# Antibody Fv design against a helix-turn-helix type 11 domain-containing protein

Target sequence: MSFEEAKKIIKAMIKQNNKVSRKDISIKLGVSEKTITRYINEIPSIKYVGWGKYGHWIISQNVPQDVSQNVPRRS

Starting Fv, numbered sequentially along each chain: VH: EVQLQQSGTVLARPGTSVKMSCKASGYTFTDYYIHWVKQRPGQGLEWIGSIYLGNGKTNYKQKFKGKAKLTAVTSASTAYMEVNSLTNEDSAVYYCTRGLNGIALDYWGQGTLVTVSA VL: DIQMTQTTSSLSASLGDRVTIGCRASQDVSSYLNWYQQKPDGAVRLLIYYASTLFSGVPSRFSGSGSGTHFSLTISNLEQEDIGTYFCHQVYSLIMTFGSGTKLEIK

The two are predicted to dock like this:
Amino acid sequence: MSFEEAKKIIKAMIKQNNKVSRKDISIKLGVSEKTITRYINEIPSIKYVGWGKYGHWIISQNVPQDVSQNVPRRS
Amino acid sequence: EVQLQQSGTVLARPGTSVKMSCKASGYTFTDYYIHWVKQRPGQGLEWIGSIYLGNGKTNYKQKFKGKAKLTAVTSASTAYMEVNSLTNEDSAVYYCTRGLNGIALDYWGQGTLVTVSA
Amino acid sequence: DIQMTQTTSSLSASLGDRVTIGCRASQDVSSYLNWYQQKPDGAVRLLIYYASTLFSGVPSRFSGSGSGTHFSLTISNLEQEDIGTYFCHQVYSLIMTFGSGTKLEIK
């Protein structure tokens, strides 16, 4: 399964249930929670409001500036 | 590049208040929490509280409720913390840091040193 | 509040050593456990999040393991720049807490 395929499934699961756990996503995709956590952090449009188990996912309509301009400035 | 730039050292007297700043750049400020962390000299790290910049909602550790006040000016990409009724116990370095999707604190400011002395 | 215990407050090691730092939570925190490095000048950076995920830009000689209540951070092939204090951190509960820290010195 490619990252782009995984991204589509992850976004769909969040749209269906914005409190879906990393564990539930990992089961659906057949990969580890470590892998899911890394994938989610590589998808700029996915954000989590809250922390731990006390939050929910949102999907941003705007491309985060750090995706298209995410080249670190070097001194 | 994600940067959190904190305001400079504060020398304050007991009983006064201090308001410190944390200016964010390199990311969409309103998509993230800013958390504040206290470190007394020679001590470990203590979480104070957080503010979600999307709606201004705050959460505080119980001991800091009424002691610390977290605010932000989203148009300036700047978070603030005010600590009131200063005592020697408030002498510390205070860090601001960004929440990473509810699981970590990924970028940290350089810290603001507050020294409270008579 | 969930108490995070780092029983080793300081340790001394040689360049090239493999070092392991432990952390215990007073209750199950699942994988909501992170590791931070604080340099001697006070600068803090994220090393490992979600128990074992390496943060971007962190050297691969850092690794994390564990779940539930027992966690460890391992530094392989210790380098001079690894001097500092290492903190574990849980975000499982509404009130985040840090371990007391483990200071790493190079002999």

All structures and binding outcomes here come from computational prediction, not measurement.

## Candidate 1: VH N59G / VL Y50N

VH N59G / VL Y50N is predicted to bind worse than the starting design, which is kept. Originally, VH N59 in CDR-H2 rests against target W51, while VL Y50 in CDR-L2 covers target R22, E33 and T37 and hydrogen-bonds to E33. The candidate has no reliable pose. Both replacements are smaller, so lost packing at either site could be responsible.

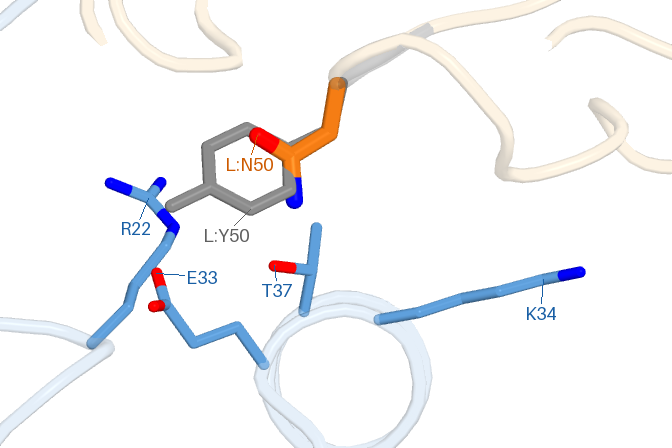
VL Y50N overlaid on the earlier pose near target R22, E33, K34 and T37, with the old side chain gray, the new one orange and target residues blue. In every panel, a dashed line is a polar contact in that particular model; only those that persist from model to model count as bonds in the text.

## Candidate 2: VH D31E/N59R

With VH D31E/N59R, predicted binding is stronger, and this becomes the best design so far. In CDR-H1, VH D31 only packs against target K47, whereas the longer glutamate also forms a salt bridge with it. VH R59 maintains contact with target W51, and VH Y32 loses its hydrogen bond to target K47. The charge pair is a plausible source of the gain, but neither change is tested alone.

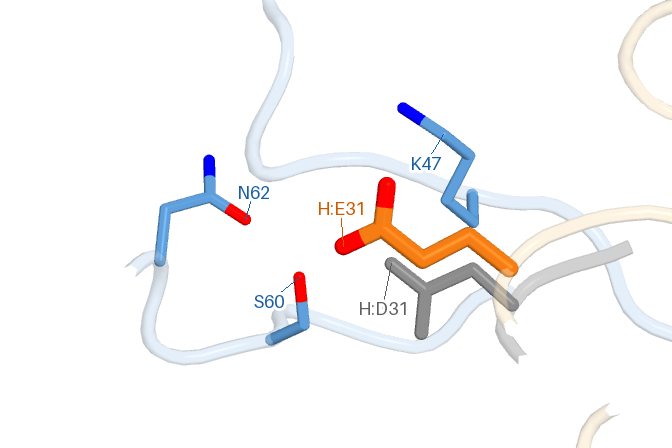
VH D31E with target K47, S60 and N62.

## Candidate 3: VL Y92D

VL Y92D is predicted to be harmless but no improvement, so it is not adopted. The CDR-L3 tyrosine packs against target K53 and hydrogen-bonds to it, while aspartate only grazes target K53 and Y54. The tyrosine's contacts seem dispensable, and an acid near a lysine does not guarantee a salt bridge.

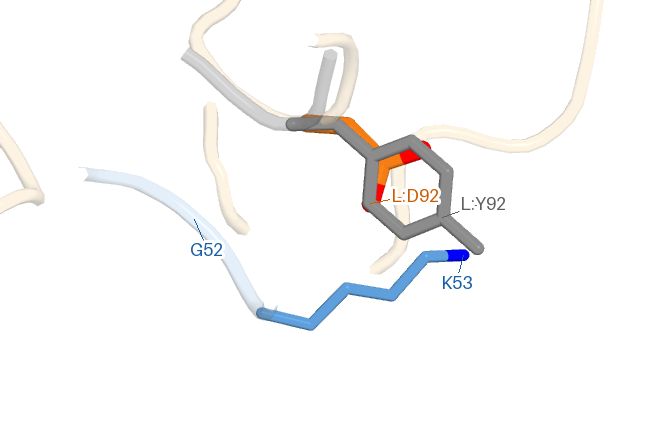
VL Y92D beside target G52 and K53.

## Candidate 4: VL V91D/M96E

VL V91D/M96E is expected to be a much weaker binder than the best design so far. Both positions lie in CDR-L3, where VL V91 shares a backbone hydrogen bond with target G52 and VL M96 lies against target W51. No dependable pose emerges. Two acids probably suit this uncharged stretch of loop poorly, though the pair cannot show which matters.

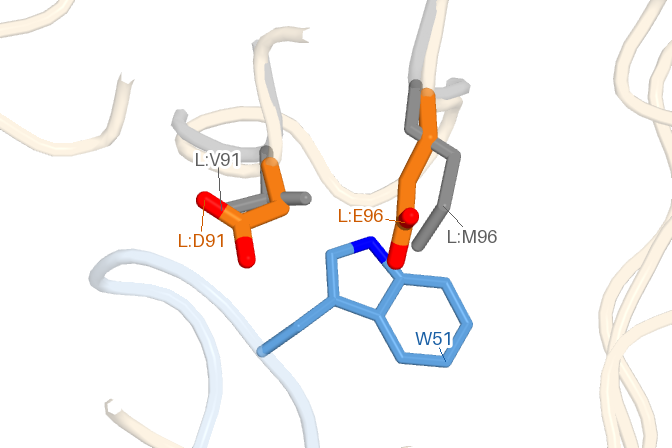
VL V91D/M96E overlaid on the earlier pose near target W51.

## Candidate 5: VL V91D

Alone, VL V91D is still predicted to bind far worse and is dropped. Its pose is again uncertain. Aspartate could in principle make the same backbone bond to target G52, so the old contact does not explain the loss. Valine may instead help hold CDR-L3 in shape.

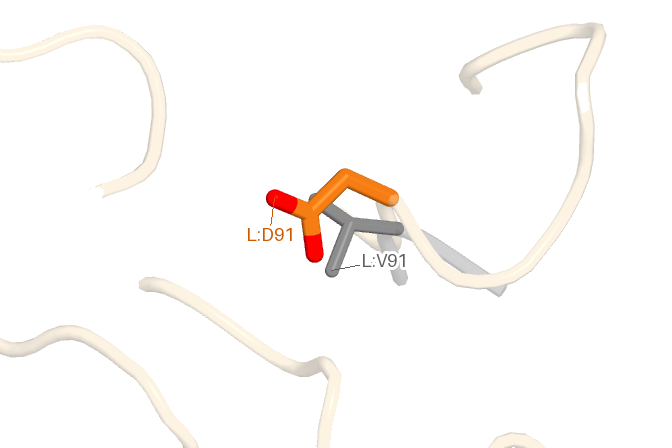
VL V91D, with no target residue close enough to draw.

## Candidate 6: VH Y32R/Y33F

Predicted binding is much weaker for VH Y32R/Y33F, and the pair is discarded. In CDR-H1, VH Y32 leans on target K47, while VH Y33 spans target V49, G50 and W51 and hydrogen-bonds to the G50 backbone. The new arrangement cannot be modelled with confidence. Arginine may repel the lysine, and phenylalanine lacks the bonding hydroxyl; either could contribute.

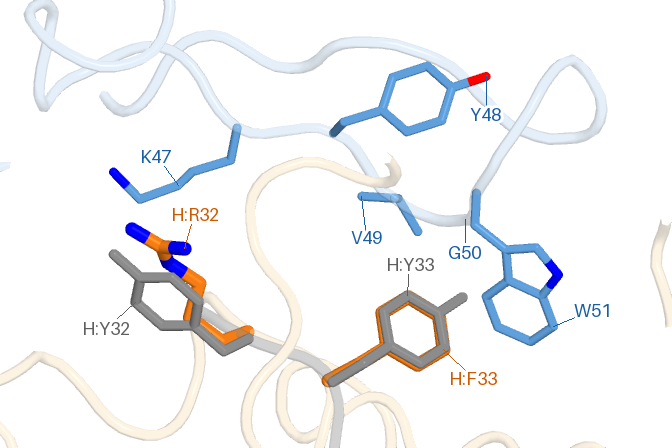
VH Y32R/Y33F with target K47, Y48, V49, G50 and W51.

## Candidate 7: VH Y32D/R59L

VH Y32D/R59L leaves predicted binding about level, so the best design so far stands. VH D32 gives up the tyrosine's contact with target K47 and finds no steady partner, while VH L59 packs against target W51 as arginine does. Elsewhere, VL Y92 gains a backbone hydrogen bond with target K53, and VH N101 loses its bond to target N41. Both changed positions appear flexible, although opposing effects could cancel.

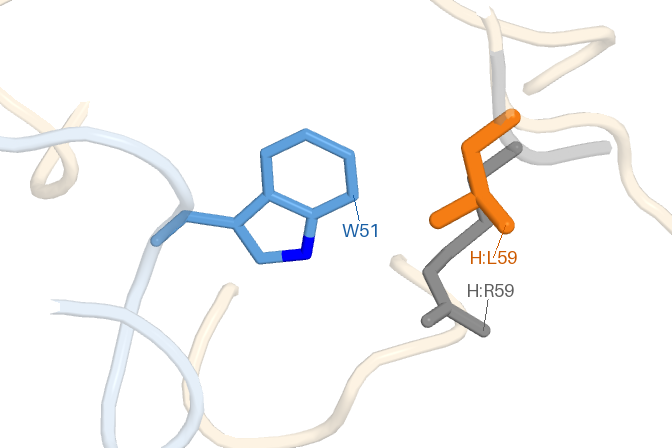
VH R59L beside target W51.

## Candidate 8: VL M96E

VL M96E by itself is predicted to be very harmful and is set aside. Methionine offers target W51 a flexible, nonpolar surface, and with glutamate there is no trustworthy pose. Burying a charge against the indole is the likely cost. Each change from candidate 4 is therefore damaging on its own in the predictions.

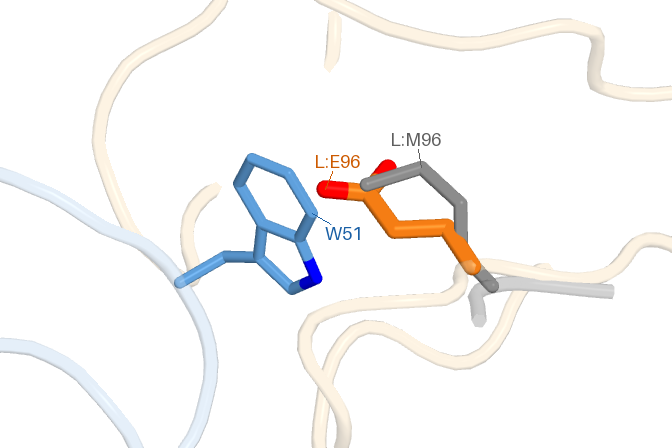
VL M96E overlaid on the earlier pose near target W51.

## Candidate 9: VH Y52F / VL Y50G

This candidate, VH Y52F / VL Y50G, is expected to be a weaker binder and is not kept. In CDR-H2, phenylalanine preserves the tyrosine's packing on target V49. VL G50, however, makes no lasting contact where tyrosine covers target R22, E33 and T37 and bonds to E33. That loss is the likelier cause and would fit candidate 1, but neither candidate isolates it.

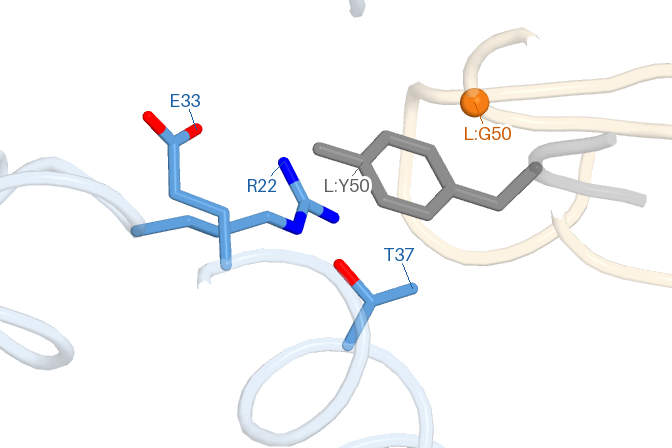
VL Y50G with target R22, E33 and T37.

## Candidate 10: VL Y32S/L94V

VL Y32S/L94V is predicted to bind much worse, and neither change is retained. VL Y32 in CDR-L1 sits against target G52. VL L94 in CDR-L3 touches target Y54 and hydrogen-bonds through its backbone to target W51. The candidate's placement is unresolved, but shrinking both side chains may leave this target loop poorly supported.

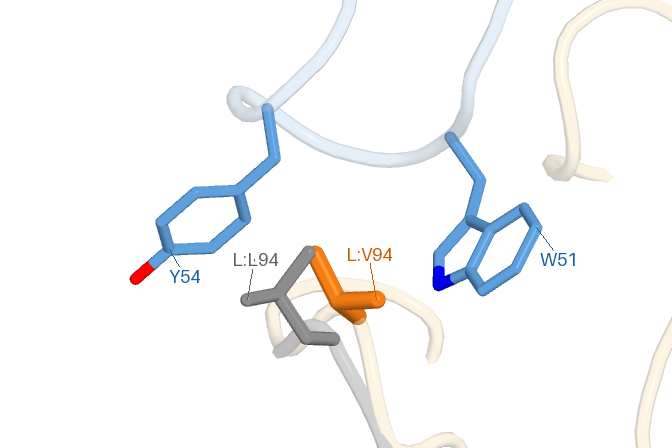
VL L94V overlaid on the earlier pose near target W51 and Y54.

## Candidate 11: VH H35W / VL L94Y

For VH H35W / VL L94Y, predicted binding is far weaker, leaving the best design so far unchanged. VH H35 in CDR-H1 lines the pocket around target W51, and VL L94 contacts both that residue and target Y54. No convincing pose is found. The larger rings may crowd the pocket, though their separate effects are unknown.

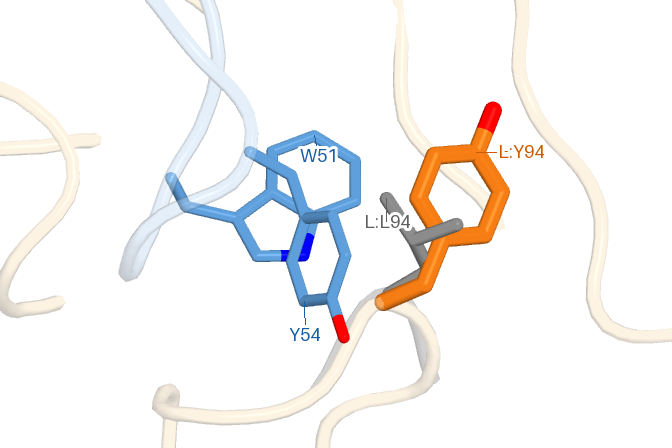
VL L94Y overlaid on the earlier pose near target W51 and Y54.

## Candidate 12: VL T53N

VL T53N is predicted to bind far better and joins VH D31E/N59R in the best design so far. The CDR-L2 threonine only packs against target K34, in a helix. Asparagine keeps that contact and adds a hydrogen bond to the K34 backbone, probably because its amide reaches farther. VL S52 now also touches target K34 and VL Y32 bonds to target R22, while VL Y49 loses its bond to target N41. The benefit may include this wider adjustment.

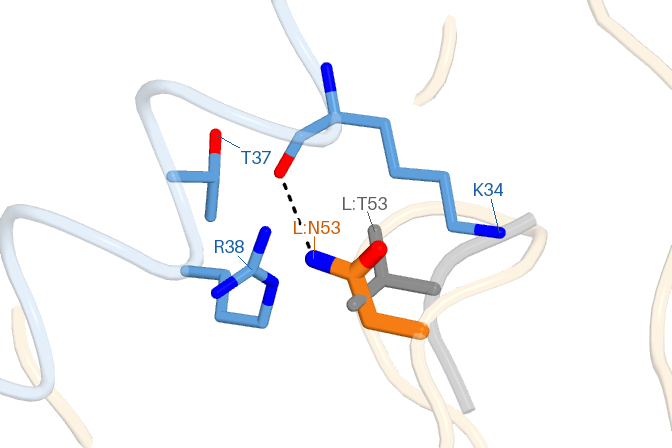
VL T53N with target K34, T37 and R38.

## Candidate 13: VH Y33W

VH Y33W is predicted to be harmful, so tyrosine stays. Tryptophan still covers target V49, G50 and W51, but the hydrogen bond to the G50 backbone disappears. An aromatic ring alone seems insufficient, consistent with the phenylalanine in candidate 6 also lacking the hydroxyl.

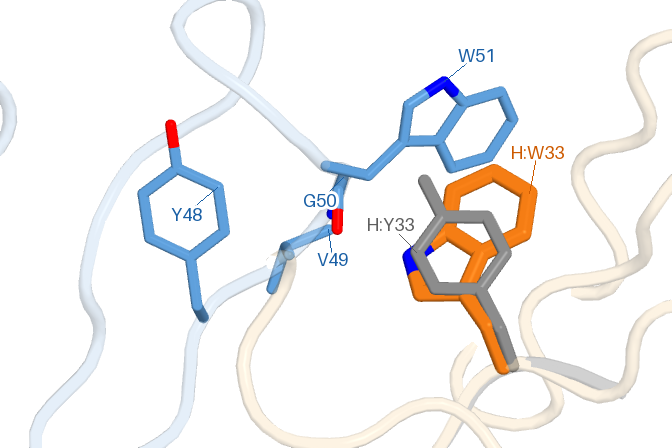
VH Y33W with target Y48, V49, G50 and W51.

## Candidate 14: VL N53W

VL N53W is expected to be a far weaker binder, and asparagine is retained. The compact amide fits against target K34 and bonds to its backbone, whereas tryptophan yields no well-defined pose. Taken with the original threonine, this suggests a site that rewards precise hydrogen bonding and has little room for bulk.

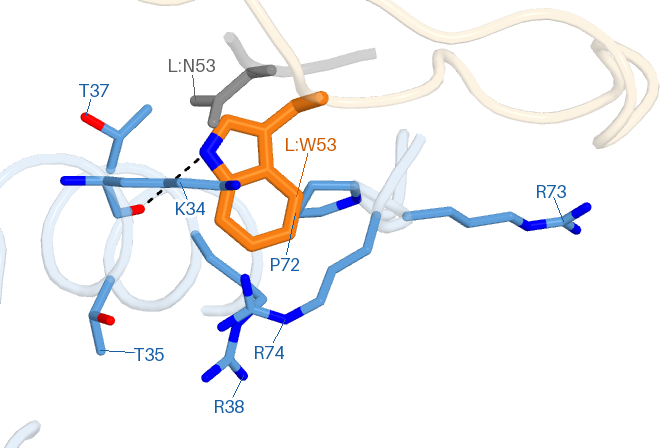
VL N53W with target K34, T35, T37 and R38 among the residues drawn.

## Candidate 15: VH G102L / VL S93I

With VH G102L / VL S93I, predicted binding is much weaker, and both changes are dropped. VH G102 in CDR-H3 and VL S93 in CDR-L3 use their backbones to hydrogen-bond to target G52 and W51, respectively. The modelled pose is unreliable. Bulky side chains at either position might obstruct the close approach these bonds require.

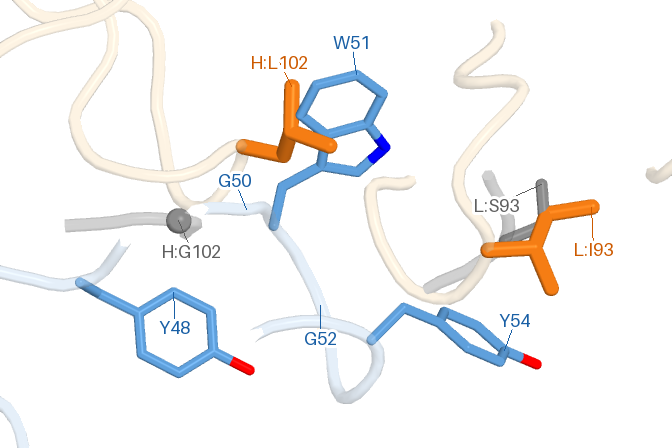
VH G102L / VL S93I overlaid on the earlier pose near target Y48, G50, W51, G52 and Y54.

## Candidate 16: VH Y52L

VH Y52L is predicted to bind far worse and is not adopted. Leucine scarcely reaches target V49, which both tyrosine and phenylalanine pack against. The VH E31 salt bridge to target K47 also disappears, although VH Y32 regains its hydrogen bond to that lysine. A broad ring seems to support this whole edge of the interface.

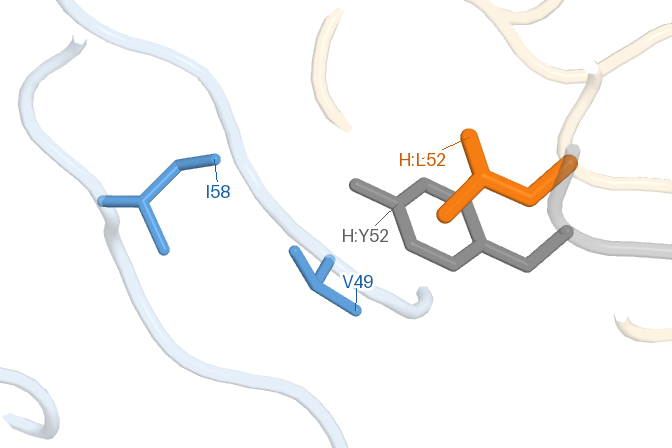
VH Y52L with target V49 and I58.

## Final design

The best design overall is candidate 12, carrying VH D31E/N59R and VL T53N. It is predicted to bind far better than the starting Fv, with moderate confidence in the modelled interface.

Final sequences: VH: EVQLQQSGTVLARPGTSVKMSCKASGYTFTEYYIHWVKQRPGQGLEWIGSIYLGNGKTRYKQKFKGKAKLTAVTSASTAYMEVNSLTNEDSAVYYCTRGLNGIALDYWGQGTLVTVSA VL: DIQMTQTTSSLSASLGDRVTIGCRASQDVSSYLNWYQQKPDGAVRLLIYYASNLFSGVPSRFSGSGSGTHFSLTISNLEQEDIGTYFCHQVYSLIMTFGSGTKLEIK

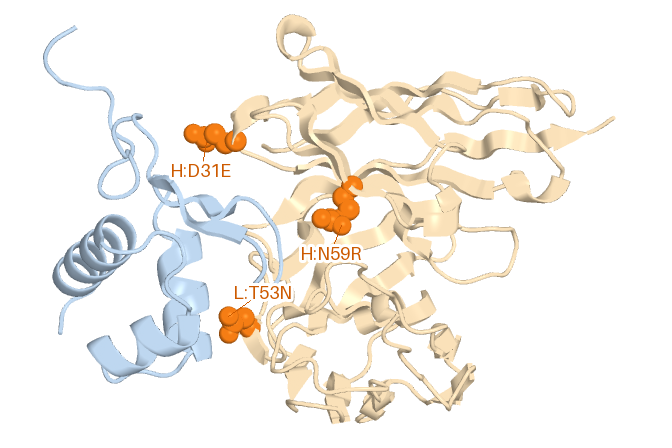
The final complex, with the target pale blue, the Fv pale orange and side chains that differ from the start as orange spheres.

## What the target wants from a binder

The predictions favor a snug fit around the target loop from G50 to Y54. Target W51 is enclosed by VH Y33, H35, W47, S50 and R59 and VL M96, while VH G102 and VL V91, S93 and L94 supply backbone hydrogen bonds to the loop. Acids at VL 91 or 96 should be avoided. Evidence from paired changes also cautions against resizing VH H35, VH G102 or VL Y32, S93 and L94.

Along the target strand and the start of that loop, the models prefer glutamate at VH 31 for target K47, an aromatic ring at VH 52 for target V49, and tyrosine at VH 33 for the target G50 backbone. VH 32, VH 59 and VL 92 appear more tolerant, though not necessarily of every residue.

On the helical face, the clearest predicted gain comes from asparagine at VL 53, bonding to the target K34 backbone, where tryptophan is strongly disfavored. VL Y50 is probably worth keeping for its coverage of target R22, E33 and T37.